Fitting a nanobody to a strand surface of a UPF0235 protein

A surface built largely from β-strands poses a mixed chemical problem: a binder has to cover nonpolar side chains while accommodating the charges and backbone groups around them. Such was the site on the UPF0235 protein ENS08_13500 from Chloroflexota, and the binder was a nanobody. All structures and binding changes described here were computed with a predictive model, and none was measured experimentally.

Target sequence, possibly one domain of the protein: MAKKEHRFVGGEGGAALAVRITPRARANEIVEVMDNGVVRIRLTASEKGDLNRALIEFLADVLGAPVDRLDIVAGETGREKLVSILDVDAAVVQQRLLNRMSG

Starting nanobody: QVQLQESGGGLVQAGGSLRLSCTYSGQISSADSIGWFRQAPGKERETVATIARGILITQYADAVKGRFTISRDNAKDTVYLEMNSLKPEDTAVYYCASLRVVGGREVVDNWGQGTQVTVSS

Folding the sequences together gives this model.
């Protein structure tokens, strides 16, 4: 018998991002939003620094959202991470990422 | 809606190996994952392993680390579970499932039908 799902509150929007990070970069930047939706990001932080906090702060700035709406769901210790963003339309997230891309 | 179909289950001797396959269809984003779960008789369904679709993140239950490997072939919309060094306690119905990120966690969105794995001593 499958374990019952915990409550999911419908109606509130949110988005999830798969990100790939290049640490120790010269600047924080969105390098690419790939065709499959993966977001390539450069961060000045190192892997020995607080890479997760640096990522969350950068994305919060890009999206114009408070940091407490973002969470790292998977990939806590690596350069590839799944990020949850509460109370945001996925289309808005995509547009903001594309507008911020270097190039 | 994502649809999932498992295959590859069967009867195997302890110490043996099996490979399960999960073919899926429907809309899955790069931030979604596919997971294998199992349910032994009289027990709750438990997570075995998950793999993200767009990036290389895998997660394993402690009981299967070092023995099971999850992998994917995105060109075929297929996820595999390679099970080695099988033990009688691995006997269960194995389910493939799609997972979506909601509110800071991964939750199951859709289940497959399940495939029986029986490990004899």
């Amino acid at each position: 018998m499958a374990k019952k799902e915990h409550r999911f509150v419908g109606g509130e929007g949110g988005a999830a991002l798969a990100v790939r990070i290049t640490p120790r970069a010269r600047a924080n930047e969105i390098v690419e939003v790939m065709d499959n939706g993966v977001v390539r990001i450069r961060l000045t932080a190192s892997e020995k620094g607080d890479l997760n906090r640096a990522l969350i702060e950068f994305l919060a700035d890009v999206l114009g959202a408070p940091v407490d709406r973002l969470d790292i769901v998977a990939g806590e210790t690596g350069r590839e991470k799944l990020v949850s963003i509460l109370d945001v339309d996925a289309a808005v997230v995509q547009q903001r990422l594309l507008n911020r891309m270097s190039g | 809606q994502v649809q999932l179909q498992e295959s590859g289950g069967g009867l195997v001797q302890a110490g043996g190996s099996l490979r399960l396959s999960c073919t899926y269809s429907g809309q899955i984003s790069s931030a979604d994952s596919i997971g294998w779960f199992r349910q032994a008789p009289g027990k709750e369904r438990e997570t075995v392993a998950t793999i993200a679709r767009g990036i290389l993140i895998t997660q394993y239950a402690d009981a299967v680390k070092g023995r099971f490997t999850i992998s994917r072939d995105n060109a075929k919309d297929t996820v595999y579970l390679e099970m080695n060094s099988l033990k009688p306690e691995d006997t269960a119905v194995y389910y493939c499932a799609s997972l979506r990120v909601v509110g800071g966690r991964e939750v199951v969105d859709n289940w497959g039908q399940g495939t029986q794995v029986t490990v004899s001593s």

Residues were numbered sequentially along each chain, not by an antibody scheme. Every round altered the baseline, meaning the best nanobody so far.

Round 1 made the replacement A52P in CDR2, and the variant ranked far worse. The alanine had no steady contact with the target, and the proline variant could not be placed with confidence. Proline restricts the backbone and removes an amide hydrogen, so it may have distorted the loop.

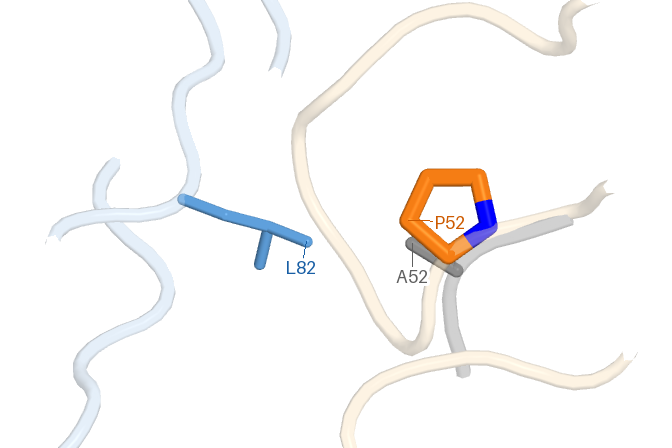
A52P overlaid on the earlier pose near target L82, with the old side chain gray, the new one orange and target residues blue. Only one of the repeated predictions is pictured each time, with dashes for its possible hydrogen bonds; the text goes by what most predictions agree on, which may be fewer bonds.

Round 2 tried I57N, also in CDR2, which was predicted to bind far worse. The isoleucine had rested against target A74, G75, E80 and K81, whereas asparagine yielded no reliable complex. A polar amide was probably a poor partner for this patch, where even the charged residues offered nonpolar stems.

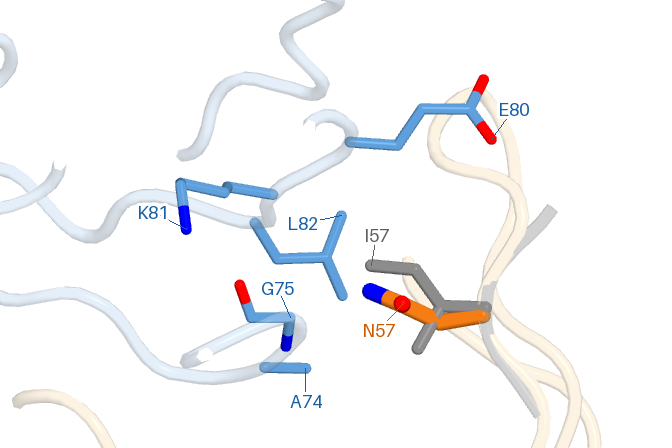
I57N overlaid on the earlier pose, with target A74, G75, E80, K81 and L82.

With I57P in round 3, the nanobody was much less likely to bind, by the model. No trustworthy arrangement emerged to compare with the isoleucine's packing. Proline is largely nonpolar, so its failure suggested that shape or backbone geometry mattered here too.

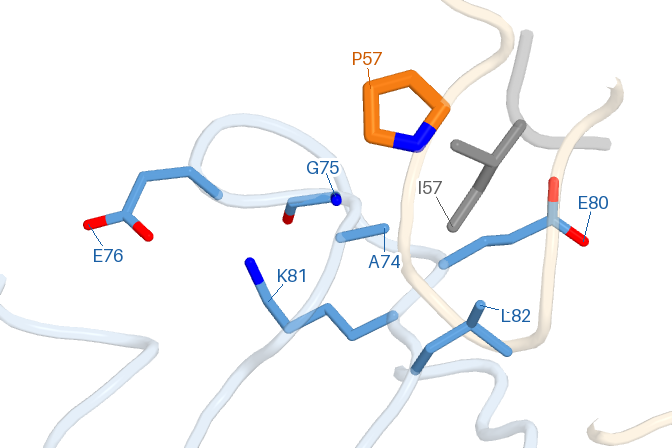
I57P overlaid on the earlier pose, with target A74, G75, E76, E80, K81 and L82.

Round 4 combined I57Q with V102F in CDR3, and the pair ranked far worse. The valine had lacked a steady target partner, and the variant's placement was uncertain. Another amide at binder position 57 was a plausible cause, but the bulky phenylalanine could not be ruled out. The starting nanobody remained the baseline.

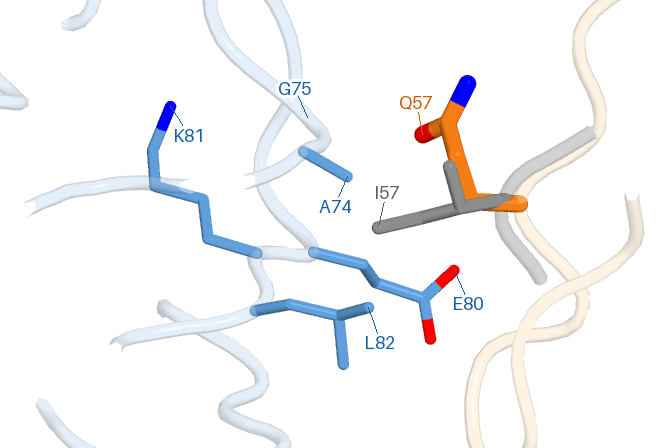
I57Q overlaid on the earlier pose, with target A74, G75, E80, K81 and L82.

Round 5 introduced G103R in CDR3, and the design was predicted to bind better. Glycine had only grazed target S84 and L86, while arginine lay against L86. The hydrocarbon stem of an arginine can cover a leucine, which may have explained the gain. This variant became the baseline.

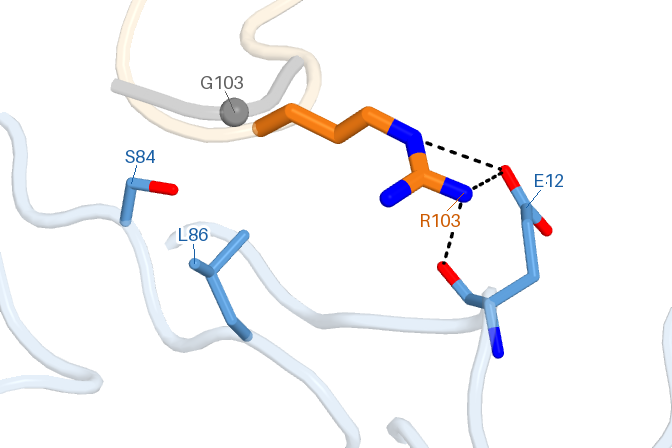
G103R with target E12, S84 and L86.

In round 6, L56D in CDR2 ranked better and was carried forward. Both residues formed a hydrogen bond to target E80 through their backbone, but aspartate also brought a negative charge close to that glutamate, normally a liability. These local contacts did not explain the improvement. Elsewhere, binder S29 and A31 gained packing against target V9, so the overall fit may have shifted.

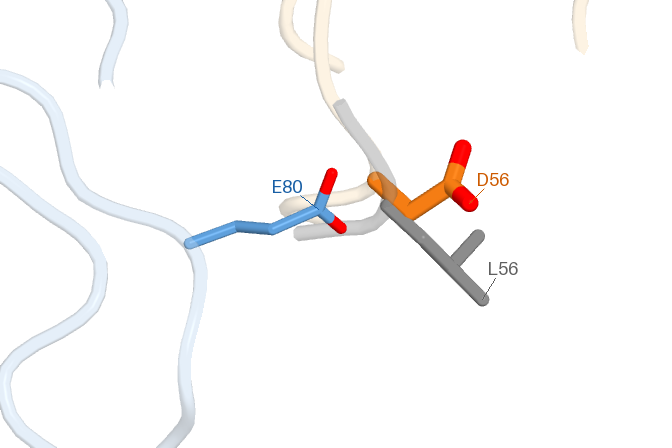
L56D with target E80.

Round 7 tested I57V, which made the nanobody more likely to bind, by the model. Valine retained the contacts with target A74, G75 and E80 but gave up K81. Meanwhile, binder A52 came to rest on target L82, and binder A31 left target V9. Unlike asparagine, proline or glutamine, valine preserved a nonpolar, β-branched side chain, and its smaller size perhaps let CDR2 settle closer. The replacement joined the baseline.

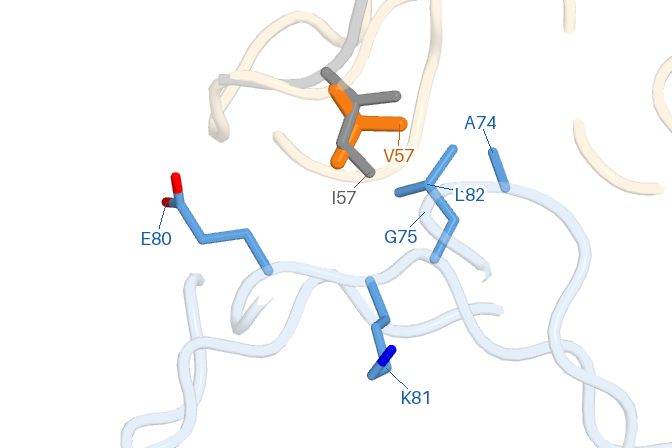
I57V with target A74, G75, E80, K81 and L82.

Round 8 made the reversal R103G, and the ranking was about the same. By then the arginine had both its contact with target L86 and a salt bridge to target D87, while glycine merely brushed target S84 and L86. The contacts did not explain why that loss cost so little, although a replacement's value can change with the surrounding sequence. The baseline kept arginine.

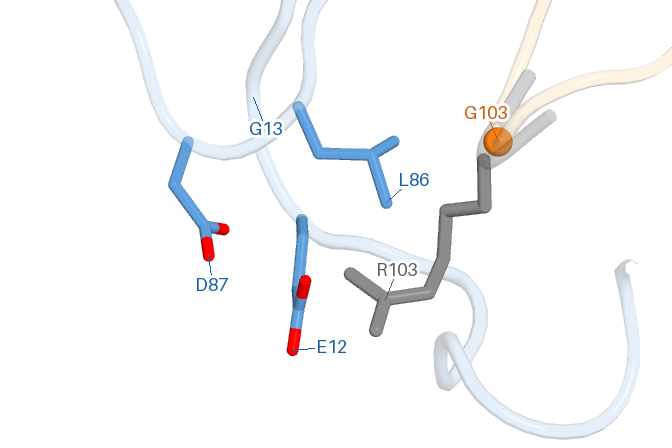
R103G with target E12, G13, L86 and D87.

Round 9 brought G26A to CDR1, and predicted binding was worse. Glycine had made glancing contact with target K4, and alanine had no consistent partner. So small a difference hardly accounted for the result; the loop may have needed a backbone conformation more accessible to glycine. The replacement was dropped.

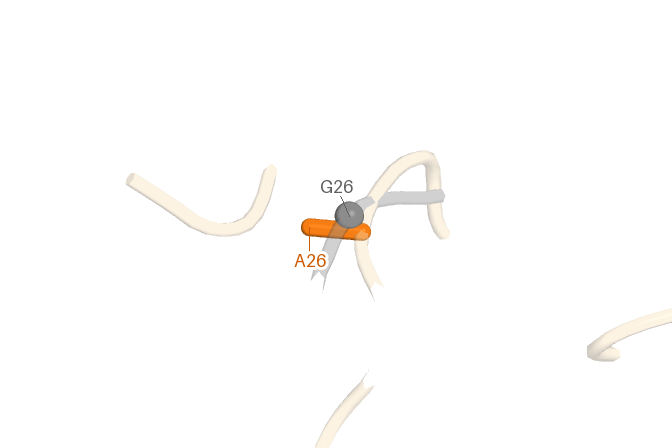
G26A, with no target residue close enough to be drawn.

Round 10 paired S30A in CDR1 with G104R in CDR3, and the design ranked better. At binder position 30, a hydrogen bond to the backbone of target N36 gave way to faint contacts with target H6, A18, N36, G37, V38 and L82. The new arginine preserved the glycine's backbone hydrogen bond to target S84, packed against target D71 and L86, formed a salt bridge with that aspartate and hydrogen-bonded to the backbone of target D68. Binder R103 also gained a hydrogen bond to the backbone of target E12. The contacts made G104R an attractive explanation, but this round could not separate the replacements. Both entered the baseline.

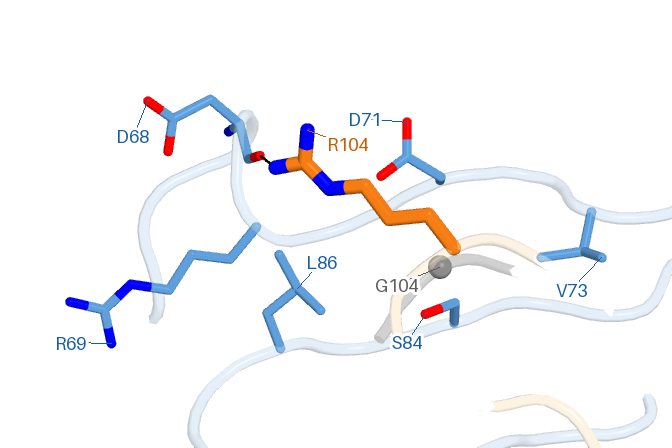
G104R with target D68, R69, D71, V73, S84 and L86.

In round 11, E106R in CDR3 left predicted binding essentially unchanged. Glutamate had leaned on target V73, whereas arginine only skimmed target V73, A74 and L82. Tolerance of a charge reversal suggested that charge mattered little here. The glutamate stayed.

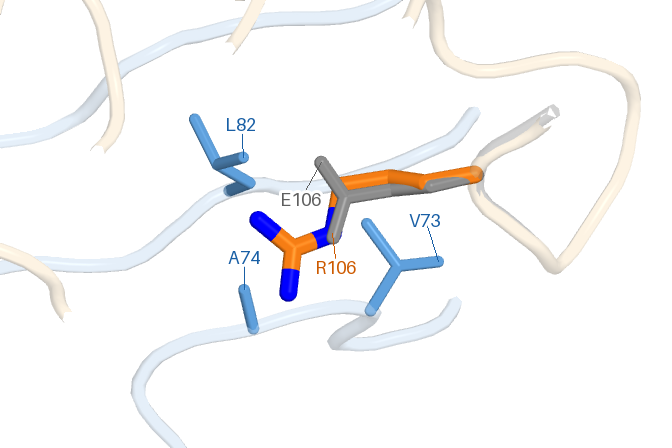
E106R with target V73, A74 and L82.

Round 12 tried R53I in CDR2, which ranked about level with the baseline and was not adopted. Arginine had formed a salt bridge with target E5 while sitting near the positive target K3, and isoleucine made no lasting contact. Removing an attraction and a repulsion together may have balanced out. Binder D56 likewise lost both its hydrogen bond and its like-charge approach to target E80, and binder R103 traded its hydrogen bond to target E12 for packing.

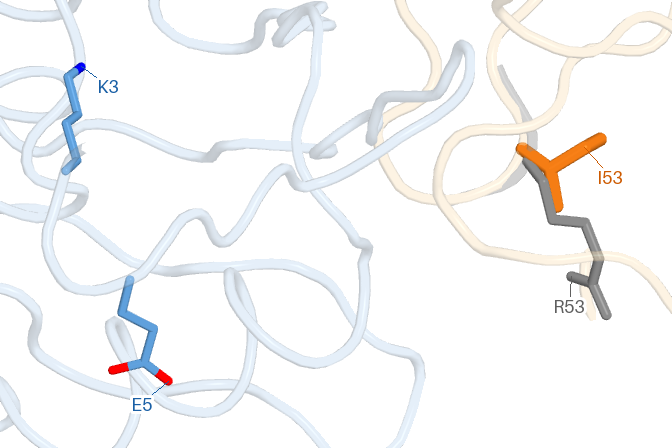
R53I with target K3 and E5.

With I55Y in round 13, the nanobody was predicted to bind far worse. This CDR2 isoleucine had nestled among target A18, V38, E80, K81 and L82, and the tyrosine variant had no dependable placement. The large ring and its hydroxyl probably did not fit that largely nonpolar space. Isoleucine was retained.

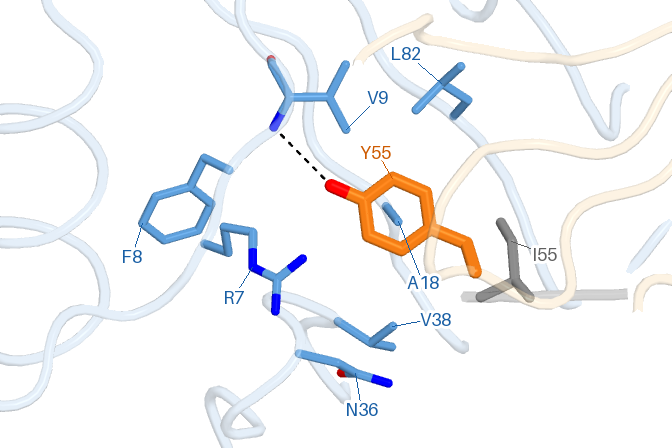
I55Y overlaid on the earlier pose, with target R7, F8, V9, A18, N36, V38 and L82.

Round 14 tested R53T, and the variant was about as likely to bind as the baseline, by the model. Threonine gave up the arginine's interactions with target K3 and E5, and binder R103 lost its hydrogen bond to target E12. As with isoleucine, the result implied little net contribution from binder R53. The baseline stood.

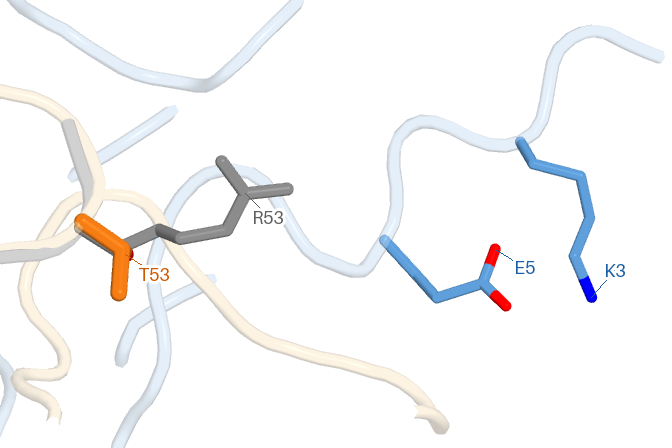
R53T with target K3 and E5.

In round 15, A31S in CDR1 made no appreciable difference to the ranking. Both side chains sat against target A16 and L17, so the added hydroxyl seemed to be tolerated without supplying anything useful. Alanine remained.

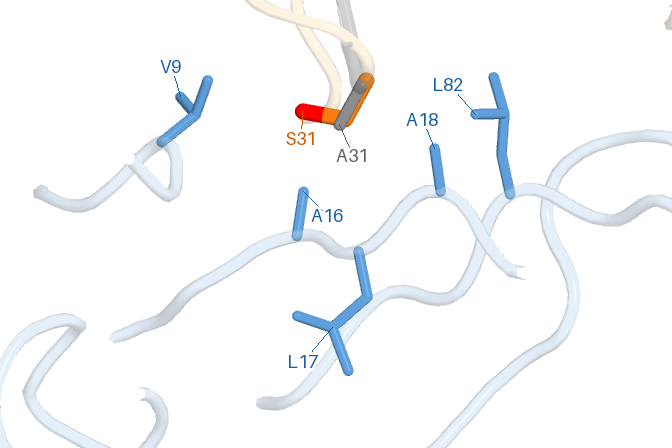
A31S with target V9, A16, L17, A18 and L82.

Round 16 introduced R104V in CDR3, which ranked worse and was set aside. Valine lost the salt bridge to target D71, the hydrogen bonds to target D68 and S84 and the packing against target L86, leaving only light contact with target D71, V73 and S84. Binder R103 took over the backbone bond to target S84 but lost its polar links to target E12 and D87. Since neither valine nor glycine offered arginine's reach or charge, the result supported a role for those properties.

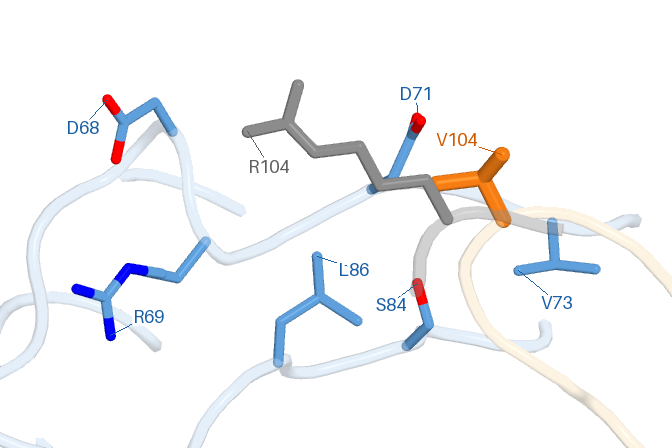
R104V with target D68, R69, D71, V73, S84 and L86.

The best design was therefore the baseline established in round 10, carrying S30A, L56D, I57V, G103R and G104R. It ranked far better than the start, and its interface was predicted with confidence.

Final nanobody: QVQLQESGGGLVQAGGSLRLSCTYSGQISAADSIGWFRQAPGKERETVATIARGIDVTQYADAVKGRFTISRDNAKDTVYLEMNSLKPEDTAVYYCASLRVVRRREVVDNWGQGTQVTVSS

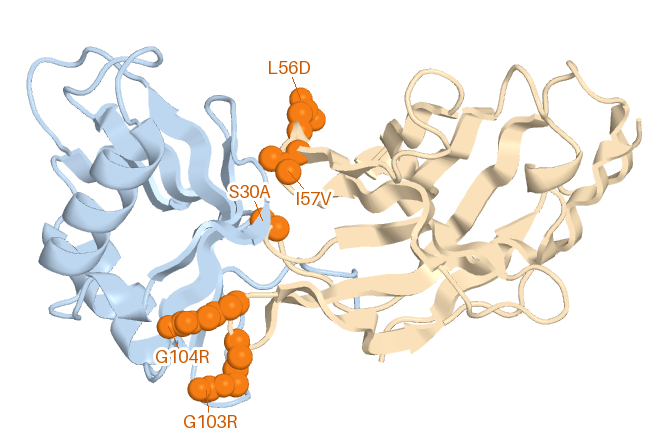
The final complex, with the target pale blue, the binder pale orange and side chains that differ from the start as orange spheres.

Overall, the predictions favored compact nonpolar side chains on the target's strands, supported by a long positive side chain reaching an acidic partner. In CDR2, that meant I55 against target A18, V38 and L82, and V57 against target A74, G75 and E80, with aspartate preferred to leucine between them for unclear reasons. In CDR3, it meant R104 reaching target D71 and L86, beside the untested V101 on target A16, V73 and S84. Binder R103 helped early but later appeared dispensable, and binder positions 31, 53 and 106 tolerated the replacements tried. The changes to avoid in the binder, by the model, were proline at 52 or 57, asparagine and probably glutamine at 57, tyrosine at 55, valine at 104 and alanine in place of G26.